# Editing a minibinder against enoyl-CoA hydratase

A phenylalanine in a loop of our target, enoyl-CoA hydratase, offered a binder an aromatic ring to lean on. The candidate binder was a helical protein of 86 residues.

Target sequence: MSDSTTETVLLEKSVDGKVAYITLNRPAHFNAITSSLPRELRAAVRMANADGDIHCIVLKGAGPGFCGGYDLTLTAETAERGKTQGSQDVSKGYDPFQDYQMMKENTECFAELFHSHKPTVAQVHGAAVAGGSDIALSCDLVVMADDARIGYPPSRVWGCPTTAMWAYRVGVEKAKRILFTGDLISGKEAEAMGLILQSVPHAQLEQTVKLLTDRISSVPINQLWMQKQVINSTIEGGVAASQRLAVVFDGLTRNSPEGIAFQQMAAKQGFKAAIKARDSPGKSEEYRRRWKSSL

Starting binder: SKKEEKEDKVILKIYKELKKKDGKNITLESFKKIVKKVKKEFGLTNDEIQEVLFIMYSYLANTGFDDDEEDEEFLEMVDAVAEELS

That ring was the target's Phe30. Every structure and binding change you will hear about was predicted by computation, not observed. Throughout, the edited residues are the binder's, and the partners they touch are the target's.

1. We began with Asp8 to Asn and Asp67 to Tyr. Asp8, in helix 1, touched Ala28 and hydrogen-bonded to His29; Asp67, in a loop, lay against Leu184 and made a backbone hydrogen bond to Arg288. This mutant was predicted to be the weaker binder. Its placement was uncertain, leaving the cause open, and the start remained the running best.

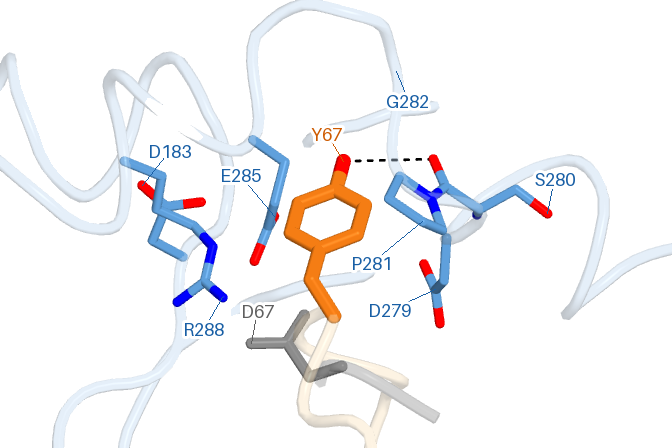
Asp67 to Tyr near the target's Asp183, Asp279 and Arg288, with the old side chain gray, the new one orange and target residues blue. Throughout, dashed lines are the polar contacts of just the one model drawn; the description keeps to bonds found in a majority of the models.

2. Next came Asp67 to Phe, beside Leu184 and Arg288, and Asp79 to Ser, in helix 4, where the aspartate formed a salt bridge with Lys272. In the model, this mutant behaved as a severely compromised binder. It found no reliable position, perhaps because two acids facing basic residues were gone.

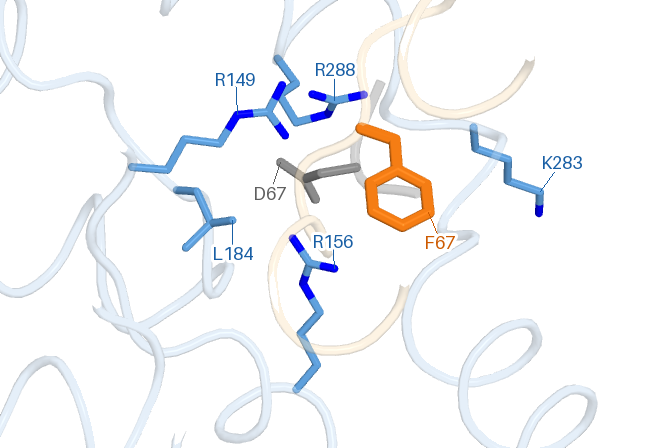
Asp67 to Phe with the target's Arg149, Arg156, Leu184 and Arg288.

3. Leu12 to Trp, where helix 1 rested on Pro27 and Ala28, was paired with Asp67 to Tyr, by Arg288. Predicted engagement of the target waned sharply. No dependable complex emerged; either large ring may have been hard to accommodate.

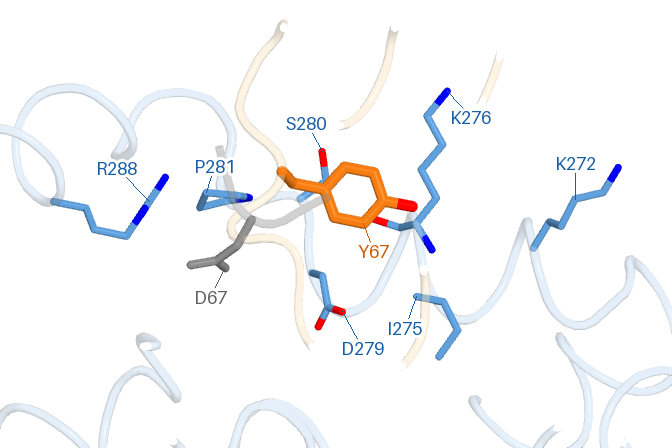
Asp67 to Tyr with the target's Ile275, Asp279 and Arg288.

4. Now take Leu12 to Lys, again at Pro27 and Ala28, with Tyr57 to Leu, in helix 3, where the ring leaned on Lys272. Under these edits, computed affinity moved far downward. The arrangement was unresolved, though a charge would plausibly suit that nonpolar proline and alanine poorly.

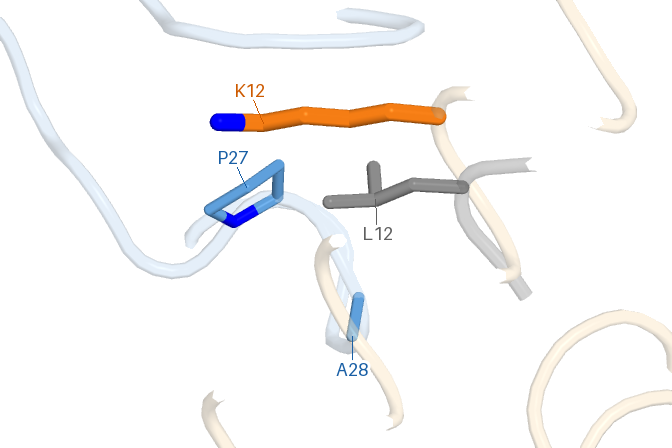
Leu12 to Lys beside the target's Pro27 and Ala28.

5. Asp8 to Glu lengthened the acid at Ala28 and His29, while Asp68 to Gln neutralized the loop's salt-bridge partner for Arg149. The mutant was predicted to be neither stronger nor weaker, and was not kept. Glu8 touched both earlier partners, Gln68 held nothing steadily, and His29 lost its hydrogen bonds to binder positions 8 and 59. Those polar links seemed dispensable, unless a new contact from the binder's Asn62 to Leu72 compensated.

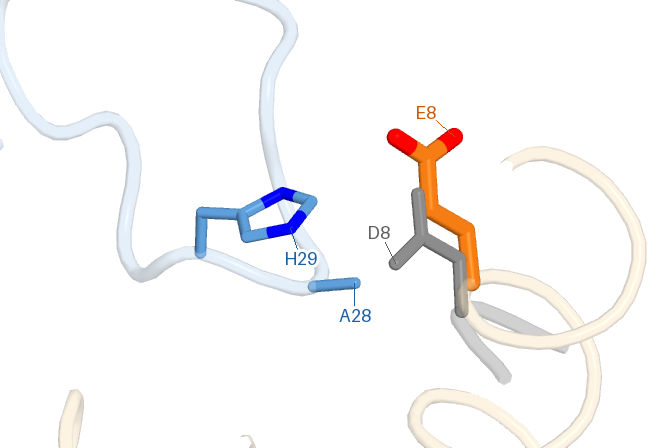
Asp8 to Glu beside the target's Ala28 and His29.

6. Here we had Ala61 to Lys, Asp66 to Glu and Asp67 to Glu. Ala61 grazed Ile275, Asp66 sat near the like-charged Asp279, and the backbones of Asp66 and Asp67 hydrogen-bonded to Lys283 and Arg288, respectively. The mutant behaved as a compromised binder in the prediction. Both acids kept their charge, and without a trustworthy structure the loss went unexplained.

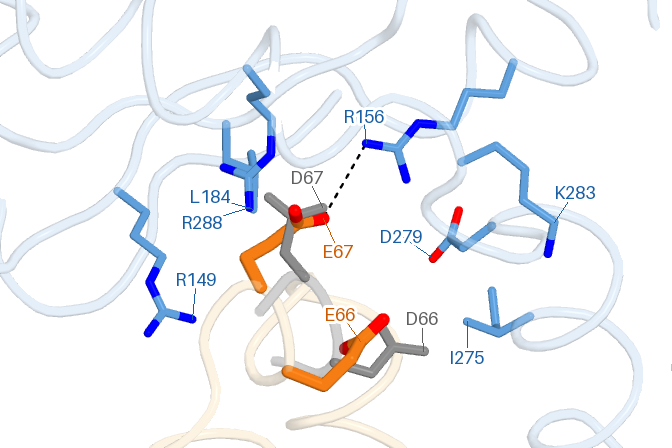
Asp67 to Glu and Asp66 to Glu with the target's Arg156, Asp279, Lys283 and Arg288.

7. Asp8 to Gln, at Ala28 and His29, accompanied Asp66 to Trp, near Asp279 and Lys283. Modelled engagement fell steeply. The binder could not be placed securely; any relief of repulsion from Asp279 was apparently outweighed, possibly by tryptophan's bulk.

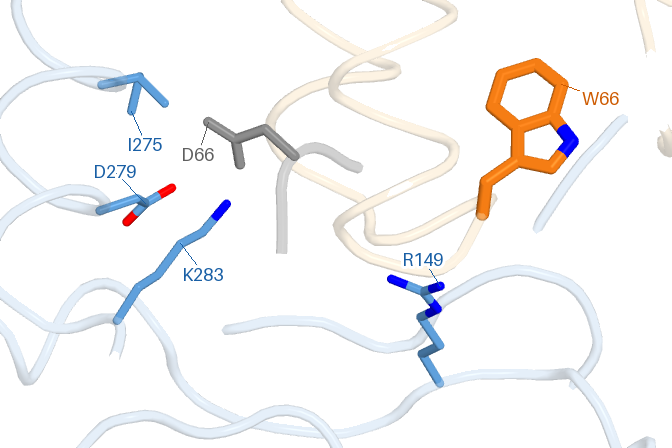
Asp66 to Trp, laid onto the earlier design's pose, with the target's Ile275, Asp279 and Lys283.

8. Tyr15 to Phe removed a hydroxyl from the helix 1 ring touching Pro64, and Asp79 to Val removed the acid paired with Lys272. Predicted affinity dropped a long way, with no settled docking. Both mutants lacking Asp79 fared badly, which hinted that its salt bridge mattered, but each carried another edit.

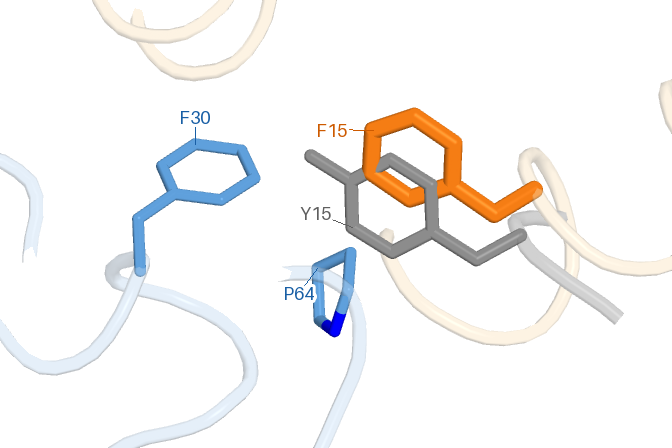
Tyr15 to Phe with the target's Phe30 and Pro64.

9. Leu60 to Phe changed a helix 3 residue that just brushed Phe30, and Asp71 to Asn changed a helix 4 acid bridged to Arg149. This was computed to be the weaker binder. Its position was doubtful, so crowding and the missing charge both remained possible causes.

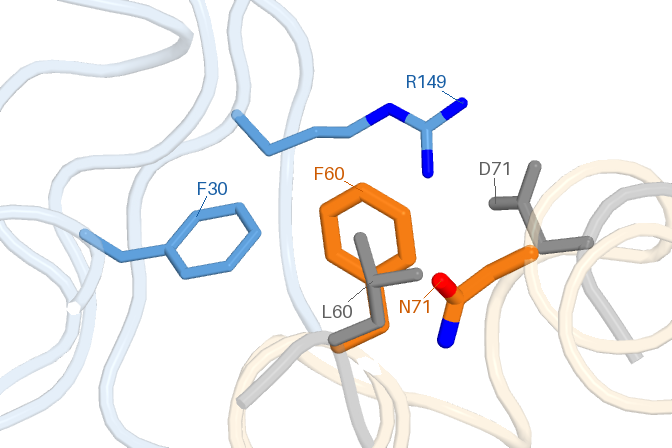
Asp71 to Asn and Leu60 to Phe with the target's Phe30 and Arg149.

10. Then came Lys19 to Arg, at a helix 1 position with no lasting contact, and Thr63 to Met, where helix 3 met Phe30 and Ala127. The mutant behaved as a greatly improved binder in the model and became the running best. Arg19 formed a salt bridge with Asp147 and lay against His202, while Met63 touched Phe30, Gly68 and Val129. The binder's Tyr15 also reached Phe30, and its Phe65 reached Arg149. A new ion pair and a longer, flexible side chain in a nonpolar patch could each have helped.

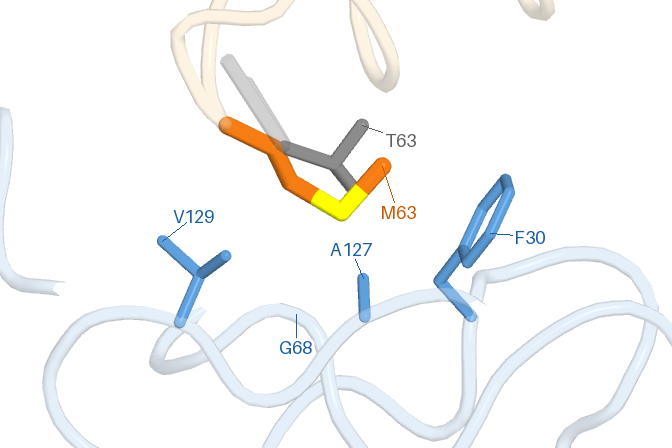
Thr63 to Met among the target's Phe30, Gly68, Ala127 and Val129.

11. On that design we tried Ile11 to Met and Leu12 to Val, neighbors in helix 1 that both touched Ala28, with Leu12 also on Pro27. Predicted engagement intensified, and both edits joined the running best. Met11 added a contact with Pro64, Val12 kept Pro27, and the binder's Glu4 gained a salt bridge with Arg26. His29 again lost hydrogen bonds. The longer and shorter side chains together probably seated the helix better.

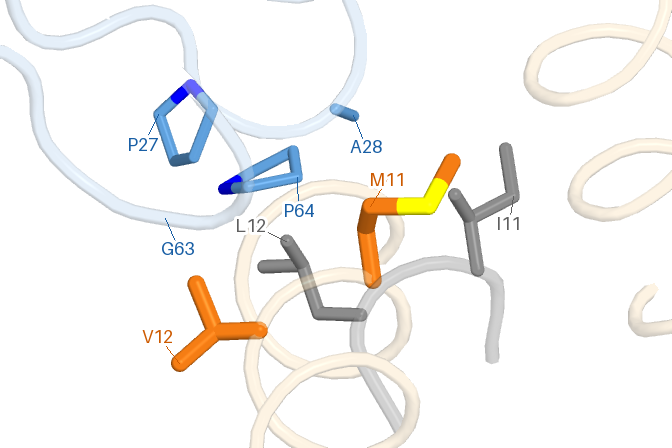
Leu12 to Val and Ile11 to Met with the target's Pro27, Ala28 and Pro64.

12. Consider Asp8 to Ser, Leu60 to Tyr and Met63 to Tyr. Asp8 now touched Pro27 and hydrogen-bonded to the backbone of Ala28; Leu60 and Met63 both pressed on Phe30. Computed affinity moved far downward, and no clear binding mode appeared. Two tyrosines may have overfilled the space around Phe30.

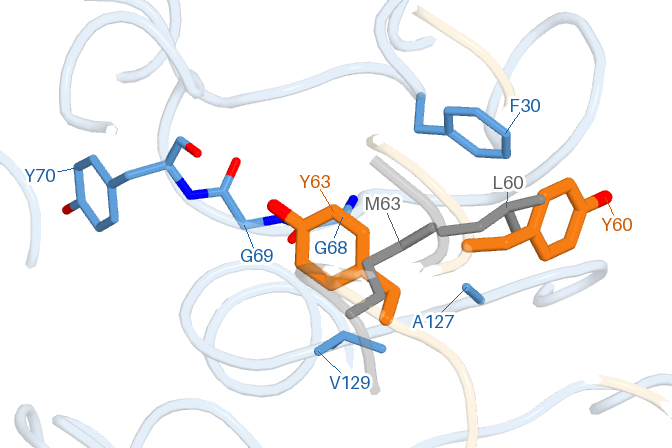
Met63 to Tyr and Leu60 to Tyr, laid onto the earlier design's pose, with the target's Phe30, Gly68, Ala127 and Val129.

13. The next mutant combined Glu4 to Asp, Asn62 to Val and Asp67 to Trp. Glu4 paired with Arg26, Asn62 touched Leu72, Phe271 and Arg278, and Asp67 by now bridged Arg156 and Arg288. It was predicted to be much the weaker binder. The structure was unreliable, but tryptophan could not have replaced those salt bridges.

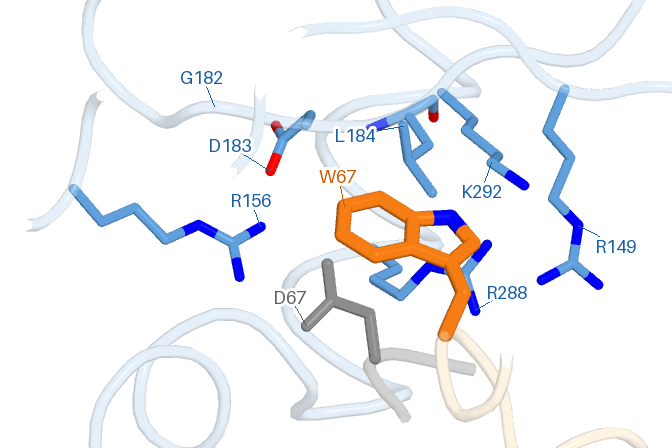
Asp67 to Trp with the target's Arg156, Asp183, Leu184 and Arg288.

14. Glu5 to Asn, at a position without a stable partner, came with Met11 to Lys, on Ala28 and Pro64, and Gly64 to Asp, in the loop skimming Pro153, Leu184, Arg278 and Asp279. The modelled mutant was a badly compromised binder with no well-defined fit. A charge on a nonpolar patch, or a side chain where glycine had none, could have been responsible.

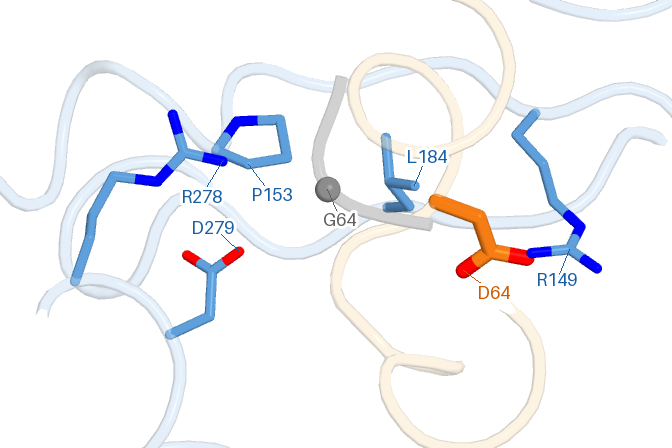
Gly64 to Asp, laid onto the earlier design's pose, with the target's Pro153, Leu184, Arg278 and Asp279.

15. Now we had Met11 to Pro, at Ala28 and Pro64; Arg19 to Gln, at Asp147 and His202; and Asp67 to Glu, at Arg156 and Arg288. Predicted engagement waned greatly. The binder shifted: Glu67 kept its salt bridges, but Pro11 touched only Ala28 and Gln19 lost hold. That pointed toward helix 1, which proline may have distorted.

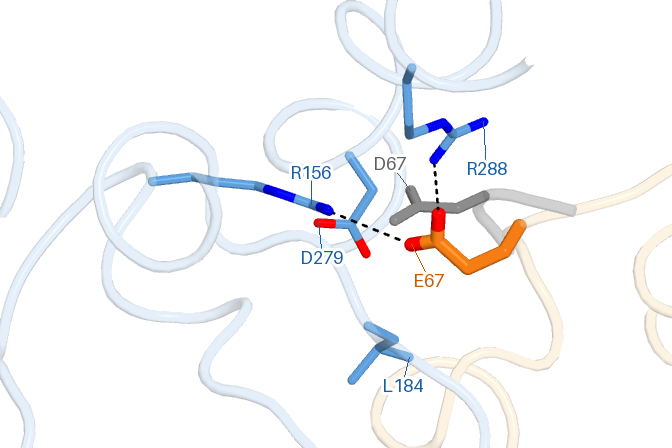
Asp67 to Glu with the target's Arg156, Asp279 and Arg288.

16. Glu7 to Ala, Asp47 to Glu and Ser58 to Met altered lightly engaged positions. Glu7 brushed Ala28 and His29, Asp47 had no regular partner, and Ser58, in helix 3, grazed Leu72 and Phe271. Computed affinity moved upward, and all three edits entered the running best. Met58 settled against Leu72 and Phe271, while Ala7 and Glu47 made little or no contact. Added hydrophobic packing was the likeliest reason, though it was never tested alone.

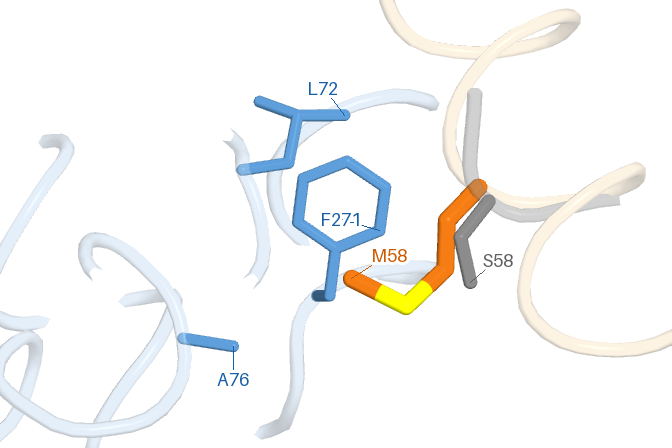
Ser58 to Met with the target's Leu72, Ala76 and Phe271.

17. Asp8 to Tyr, at Arg26, Pro27 and Ala28, was joined by Tyr57 to Phe, on Lys272, and Tyr59 to Phe. Tyr59 lay against His29, Phe30 and Ala32, and hydrogen-bonded to the target's Asp71 and the backbone of Leu72. This mutant was predicted to bind far more weakly and was set aside. Its placement was unclear; the lost hydroxyl at 59 or the bulk at 8 might have been to blame.

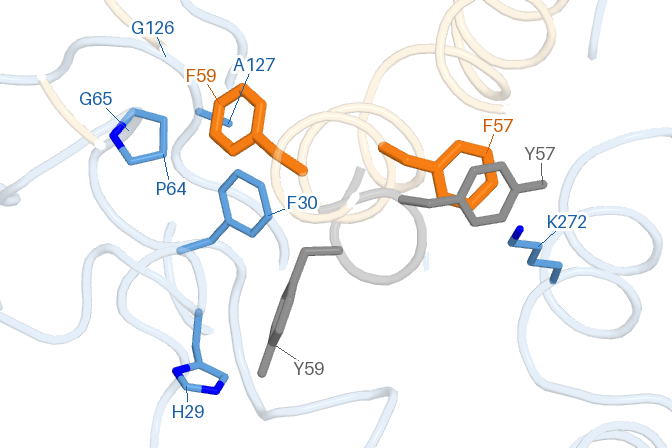
Tyr59 to Phe and Tyr57 to Phe with the target's His29, Phe30 and Lys272.

Mutant 16 was therefore the overall best, with a confidently modelled interface and far stronger predicted binding than the start. It carried Ala7, Met11, Val12, Arg19, Glu47, Met58 and Met63.

Final binder: SKKEEKADKVMVKIYKELRKKDGKNITLESFKKIVKKVKKEFGLTNEEIQEVLFIMYMYLANMGFDDDEEDEEFLEMVDAVAEELS

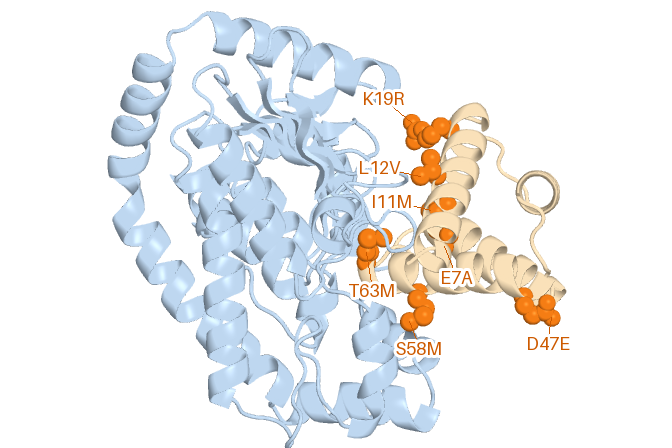
The whole final complex, target pale blue and binder pale orange, with side chains that differ from the start as orange spheres.

So what did this target want? With the caution that edits always came in groups, the predictions favored flexible or modest nonpolar side chains: the binder's Met63 and Leu60 at the target's Phe30, Met58 at Leu72 and Phe271, and Met11 and Val12 along Pro27, Ala28 and Pro64. They favored keeping the binder's tyrosines at 15, 57 and 59, and a small acid at 8.

Around that packing, they favored complementary charges: the binder's Arg19 for the target's Asp147, Asp67 for Arg156 and Arg288, Asp71 for Arg149, and Asp79 for Lys272. They disfavored mutants with aromatic rings at binder positions 8, 12, 60, 63, 66 or 67, lysine at 11 or 12, proline in helix 1, or an acid in place of Gly64.